Q: The target is the signal recognition particle subunit SRP19 from Carpediemonas membranifera: MYGSTRTRTMSEEWARWRVLWPINFDVARTSRYRIVTKGKAVQNPDYNLLLDGVKKTGVNFHEEPNKRHPADFFTSGRIRFSLEGNDSFTSKLQFYFAVADAMKAIQTERAEAAAAAAAAARKGQPQAKGKGQGKKAASNKPKKPRKRR

The starting antibody Fv, numbered sequentially along each chain, is: VH: DVQLQESGPSLVKPSQTLSLTCSVTGDSSSWGWWSWIRKFPGNRLEYMGFVNYFGIIKYNPSLKSRISITRDTSKNQYYLDLNSVTTEDTATYYCANNNLRYWGQGTLVTVSA VL: DIVLTQSPATLSVTPGNSVSLSCRASQSVRIFLHWYQQKSHESPRLLIKYAAELMSGIPSRFSGSGSGTDFTLSINSVETEDFGMYFCQQNKGFPYTFGGGTKLEIK

In silico complex, binder last:
Amino acid sequence: MYGSTRTRTMSEEWARWRVLWPINFDVARTSRYRIVTKGKAVQNPDYNLLLDGVKKTGVNFHEEPNKRHPADFFTSGRIRFSLEGNDSFTSKLQFYFAVADAMKAIQTERAEAAAAAAAAARKGQPQAKGKGQGKKAASNKPKKPRKRR
Amino acid sequence: DVQLQESGPSLVKPSQTLSLTCSVTGDSSSWGWWSWIRKFPGNRLEYMGFVNYFGIIKYNPSLKSRISITRDTSKNQYYLDLNSVTTEDTATYYCANNNLRYWGQGTLVTVSA
Amino acid sequence: DIVLTQSPATLSVTPGNSVSLSCRASQSVRIFLHWYQQKSHESPRLLIKYAAELMSGIPSRFSGSGSGTDFTLSINSVETEDFGMYFCQQNKGFPYTFGGGTKLEIK
Repeated sequence: MYGSTRTRTMSEEWARWRVLWPINFDVARTSRYRIVTKGKAVQNPDYNLLLDGVKKTGVNFHEEPNKRHPADFFTSGRIRFSLEGNDSFTSKLQFYFAVADAMKAIQTERAEAAAAAAAAARKGQPQAKGKGQGKKAASNKPKKPRKRR
Repeated sequence: DVQLQESGPSLVKPSQTLSLTCSVTGDSSSWGWWSWIRKFPGNRLEYMGFVNYFGIIKYNPSLKSRISITRDTSKNQYYLDLNSVTTEDTATYYCANNNLRYWGQGTLVTVSA
Repeated sequence: DIVLTQSPATLSVTPGNSVSLSCRASQSVRIFLHWYQQKSHESPRLLIKYAAELMSGIPSRFSGSGSGTDFTLSINSVETEDFGMYFCQQNKGFPYTFGGGTKLEIK
């Protein structure tokens, strides 16, 4: 054999890909870490939000959930990505903006879902004791939302 | 997780337009890349094209101006139109999500007179 | 288009034996090569992504190797549920393409 052919490990392949961290999108970070403009930036991004945002892009990616950024000491996770084979974006910056936009849209969807769930929980609860022992009569129609006890 | 279901006619006449719908249900964190793939008799698979979360669309050049992929995000539905079909378009048609991890069951479309 | 050539076209095996399926690309796809299984009357099922990353829920008897142009899917100790079609697929370059498939059948 003209020298050993070594099998490339998966870690060697992933090292060749670019990295995204949640702080790369954080509105509270300076341009040293943030890779999008403040108008595109995201409030309090976390790893799961970043992951869900990247999933929306269809870009090839690999999760590294146990990696930590030195400047983001208390959180865990980063994503490796490659724009090879992706015909959706003409530049890295266009891709970064797309990820940021997706992350913000997901935050809004999560906030709306939480509000709807809270409203549904209040609607299903008995009326709290108040002045005068108020109890609403049961009916065939849903009751209006009410504050929780 | 995500469920995909293809629907549309199983028989189309030559020269007509083949129109299919992909309905996506299940996990609302749905992936952002929706693809159409077809499998010809003889087990040959062809990637037809995609539409993504941002509305970007790409078509296989082999289908050129015959193909149209559109979406209705309010219904979570994705559509395939293939114009001017011939018997060579007889295939099982699949929709699939990002990275082709989740596939619909497929629908056989036969093109014959 | 990047052409993927799978060999052999048909592979007959007795359960308990091991097999290897080949996929060759007409140009480098680096690690952007993925393997699917399709049984009769079912949709394709993703087994391995990025040449070697085994998908969750796929038995450990499946493994993948290779990069660039030459790729292998290995099944150690074939079981009866493994019979069916196997396809490789690349997403390095658009249009994305599939191999012609290898039929794994009982000997």

All structures and outcomes here come from computation, not experiment.

What does VH I56P + VL R30I + VL I31L do?

A: It ranks lower than the start, which remains the template. In CDR-L1, VL I30 cannot keep arginine's salt bridge to target E84, and VL L31 leaves target W14 and W17 for M10. VH P56 still touches target S88, but the pose shifts. No single mutation can be blamed.

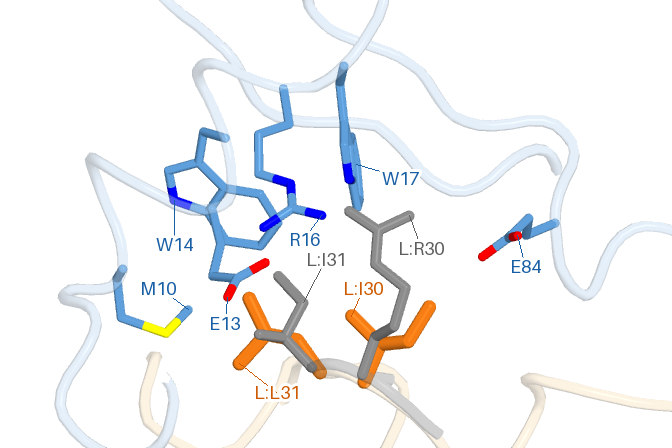
VL I31L and R30I near target W14, W17 and E84, with old side chains gray, new ones orange and target residues blue. These views use one predicted model apiece and draw its polar contacts as dashes; the text counts only contacts that most of the models share.

Q: What about VH W33K + VL K92R?

A: This variant is predicted to bind more tightly and becomes the template. VH K33 keeps the contact with target G58 and adds a salt bridge to D87. VL R92 forms another with target E84, retaining the backbone hydrogen bond to G85. Matching this acidic loop's charge plausibly helps, though the two contributions aren't separated.

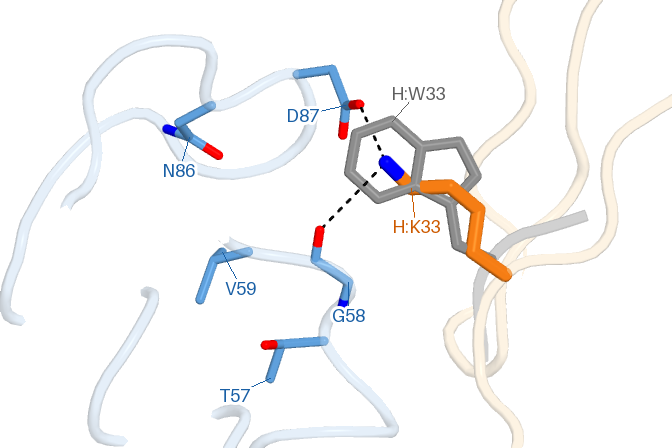
VH W33K beside target G58 and D87.

Q: And VH S29D, in CDR-H1?

A: It is predicted to be harmless but no improvement, so the template stays. A backbone hydrogen bond to target K56 disappears, and the aspartate lies near the similarly charged target D52. Neither seems to matter much.

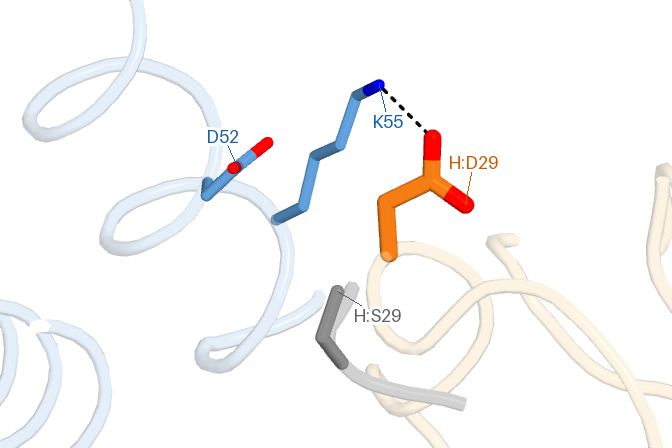
VH S29D near target D52 and K55, with the old binder overlaid on the new pose.

Q: How does VL R30Y + VL I31G fare?

A: Predicted affinity is lower. VL Y30 gives up salt bridges to target E13 and E84. VL G31 hydrogen-bonds to target E13 through its backbone but has no side chain to lay against W14 and W17, which may contribute.

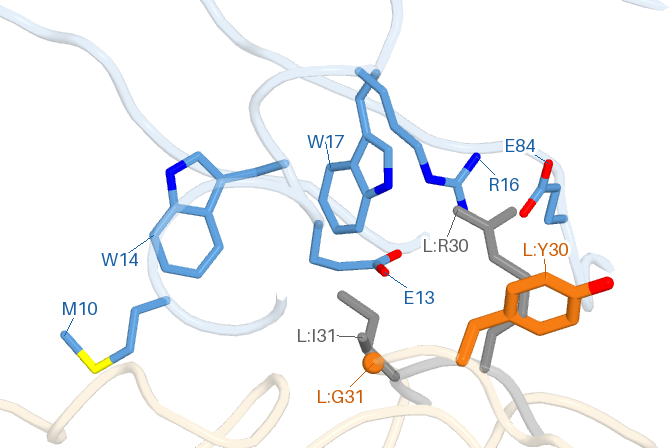
VL R30Y and I31G with target E13, W14, W17 and E84.

Q: What happens with VH F50Y + VL I31R + VL F32M?

A: It is a poorer predicted binder. VH Y50 gains hydrogen bonds to target S88, but VL R31 leaves target W14 and W17 for S11, and VL M32 loses target W17 and S82. The new polar contacts may not repay the lost packing.

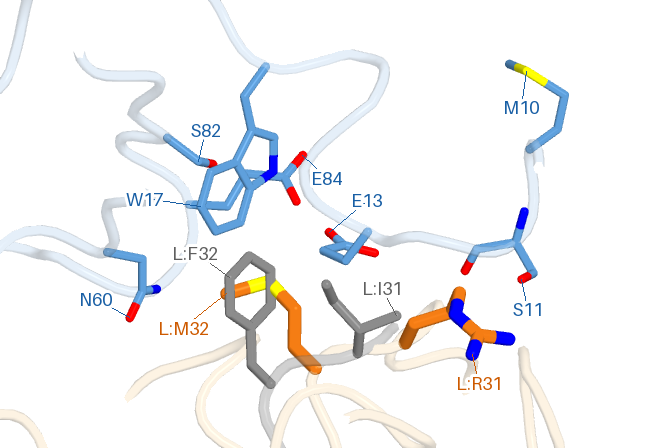
VL I31R and F32M near target S11, E13, W17 and N60.

Q: And VH F50Y + VL I31W?

A: This ranks lower too. VH Y50 hydrogen-bonds to target D87 and S88, while VL W31 lies against target R8, M10 and E13, away from both tryptophans. Extra bulk apparently doesn't improve that fit, though either mutation could be responsible.

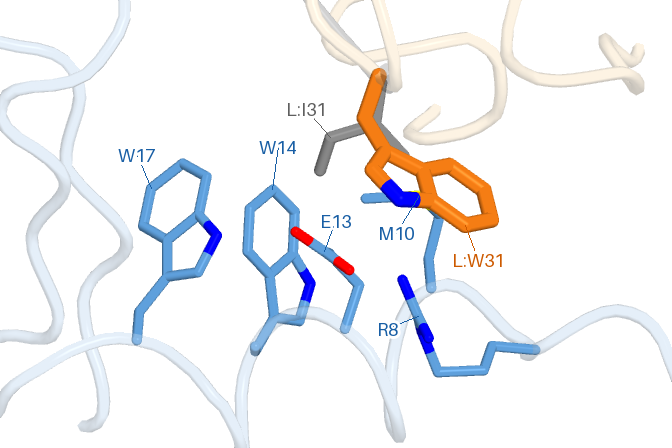
VL I31W with target R8, M10, E13, W14 and W17.

Q: What comes of VH G32D + VH N52R + VL R92K?

A: It is predicted to bind much more weakly. VH D32, like the glycine, only grazes target K55 and K56. VH R52 keeps a hydrogen bond to target S88 and reaches T57 and G58, while VL K92 keeps the salt bridge to target E84 but loses the G85 bond. VH K33 and Y53 lose packing, so the larger VH side chains may disturb their neighbours.

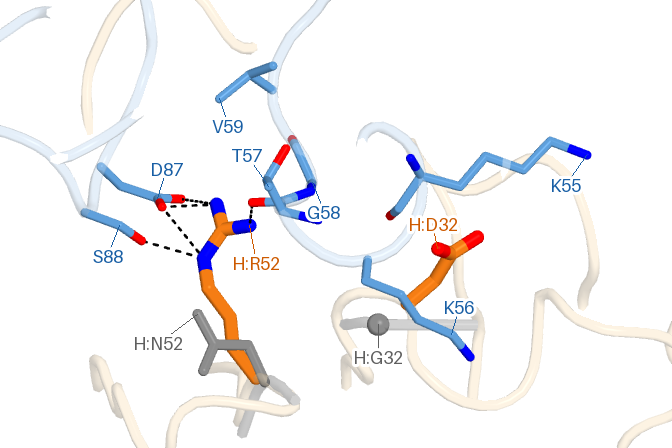
VH N52R and G32D near target K55, K56, T57 and S88.

Q: How about VH N52G + VH F54S + VL N91R?

A: Predicted affinity is about the same, and the template is kept. Hydrogen bonds from VH N52 to target S88 and from VL N91 to target N60 vanish, as does VH F54's packing against target K56, T57, F89, A98 and A102. The contacts don't explain why such losses are tolerated.

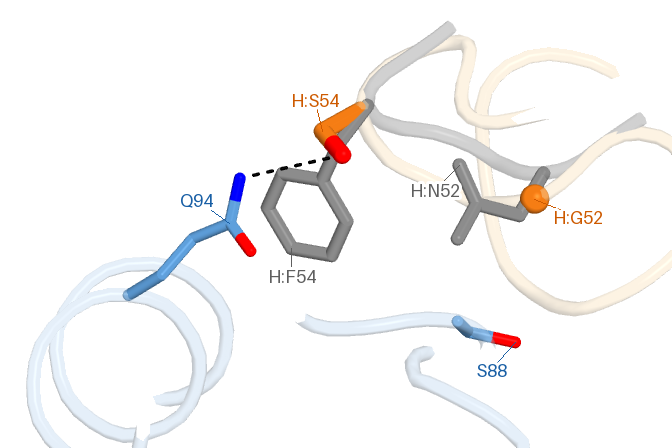
VH F54S and N52G near target S88 and Q94, with the old binder overlaid on the new pose.

Q: What does VH S28D + VH N99Y + VL Y50I do?

A: It ranks far lower. VH D28 gains a salt bridge to target K56, and VH Y99 spreads over target G58, V59 and N60. VL I50 still meets target W14 and W17 but, lacking a hydroxyl, loses hydrogen bonds to N60 and F61. That loss and a shifted pose may outweigh the gains.

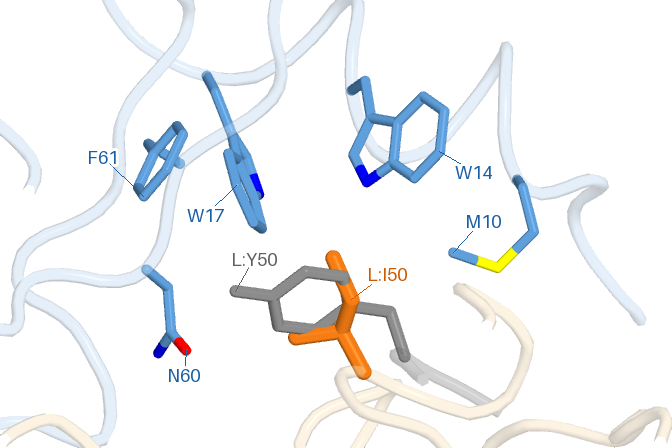
VL Y50I with target W14, W17, N60 and F61.

Q: And VH I56N alone?

A: It is predicted to be harmful. Isoleucine in this CDR-H2 position rests against target S88, whereas asparagine hardly reaches it. The pose shifts and VH S29 and K33 lose contacts, so the cost may lie in that wider rearrangement.

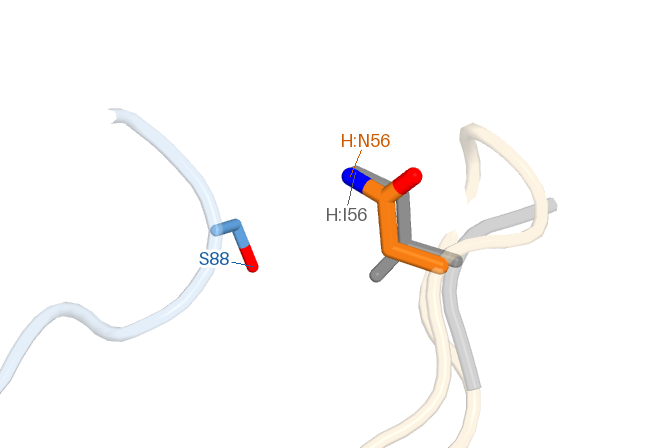
VH I56N beside target S88.

Q: What about VH I56T + VL F32Y + VL Y96R?

A: This is a better predicted binder and the new template. VL Y32 keeps its ring against target W17, N60 and E84 while adding hydrogen bonds to S82 and E84. VH T56 loses target S88, and VL R96 loses a hydrogen bond to target D87; neither holds a stable contact. The added hydroxyl is a plausible explanation, but it isn't tested alone.

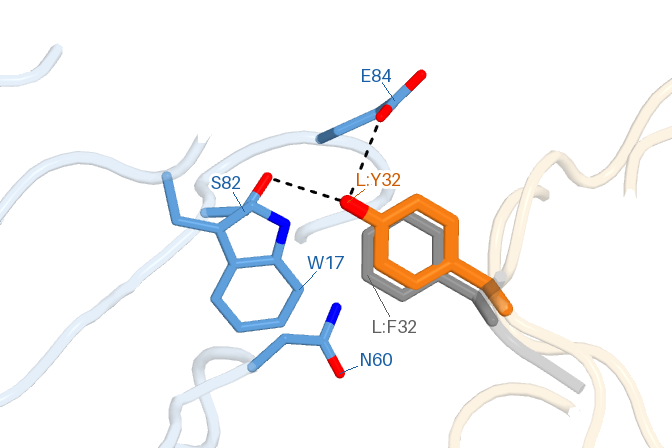
VL F32Y among target W17, N60, S82 and E84.

Q: How does VL R30M compare?

A: It ranks higher and is carried forward. Methionine stays against target E84, giving up salt bridges to E13 and E84 but removing a positive charge near target R16. Relieving that repulsion may outweigh the lost bridges. VL R96 also gains a hydrogen bond to the backbone of target G85.

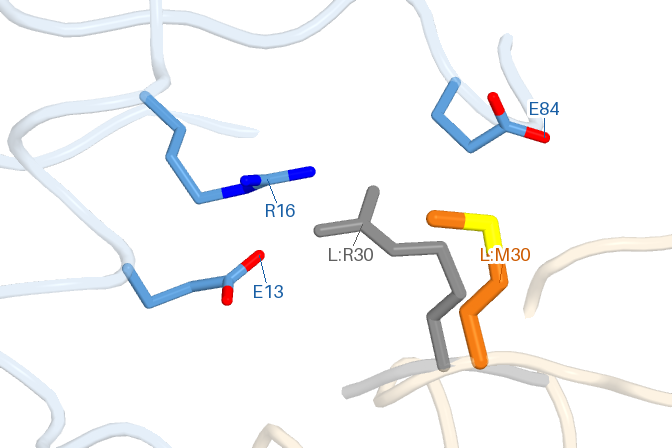
VL R30M near target E13, R16 and E84.

Q: And VH N52V + VH F54D + VL R96Y?

A: Predicted affinity is far lower. VH V52 loses the hydrogen bond to target S88, VH D54 leaves the patch around target F89, and the pose shifts. VL Y96 loses the bond to target G85 and the D87 salt bridge that arginine makes in this template. Since serine is tolerated at VH 54 in an earlier variant, charge near a nonpolar patch, or losing VL R96, may matter more than losing the ring.

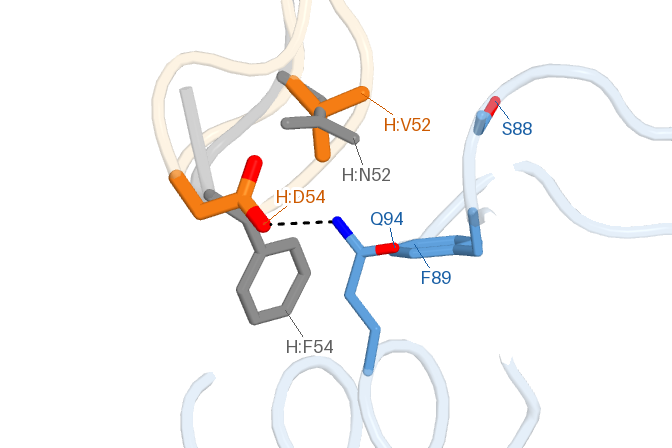
VH F54D and N52V near target S88, F89 and Q94, with the old binder overlaid on the new pose.

Q: What happens with VH F50Y + VH K58N?

A: The pair is predicted to be very harmful. VH Y50 adds hydrogen bonds to target D87 and S88, but the shorter VH N58 loses lysine's bond to the D87 backbone. The pose shifts and VL R96 loses its bonds to target G85 and D87, suggesting a disturbed fit around this loop.

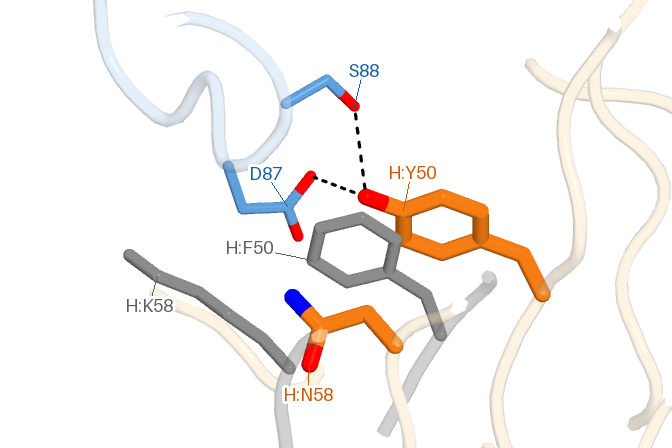
VH F50Y and K58N beside target D87 and S88.

Q: Which design is best overall?

A: The template carrying VH W33K+I56T and VL R30M+F32Y+K92R+Y96R, which ranks far higher than the start and has a confidently predicted interface: VH: DVQLQESGPSLVKPSQTLSLTCSVTGDSSSWGKWSWIRKFPGNRLEYMGFVNYFGTIKYNPSLKSRISITRDTSKNQYYLDLNSVTTEDTATYYCANNNLRYWGQGTLVTVSA VL: DIVLTQSPATLSVTPGNSVSLSCRASQSVMIYLHWYQQKSHESPRLLIKYAAELMSGIPSRFSGSGSGTDFTLSINSVETEDFGMYFCQQNRGFPRTFGGGTKLEIK

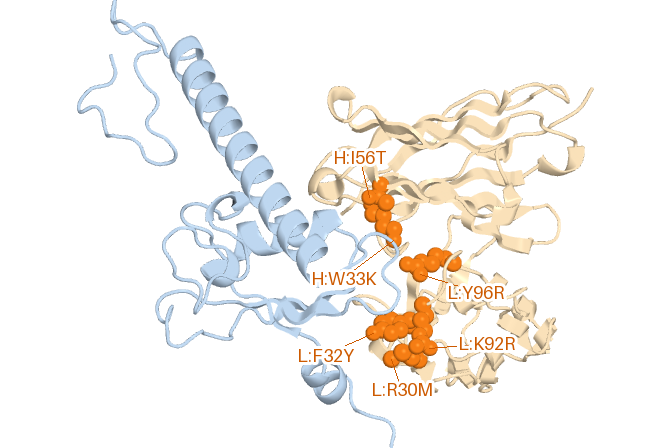
The final complex, with the target pale blue, the binder pale orange and mutated side chains as orange spheres.

Q: What does this target want from a binder?

A: The predictions favor positive side chains around its acidic loop: VH K33, VH K58 and VL R96 at target D87, and VL R92 at target E84. At VL 30, near target R16, they prefer neutral methionine to arginine. They also favor tyrosines that both pack and hydrogen-bond, at VL 32 and 50 around target N60. The aromatic VH W31, Y53 and F54 cover the target's helices, although VH F54 appears dispensable in one combination.

The mutations to avoid are VH I56N and, less certainly, VH F50Y and replacements of VL I31, which rank lower whenever they appear but are never tested alone. Added hydrogen bonds offer no assured predicted gain when neighbouring contacts are lost.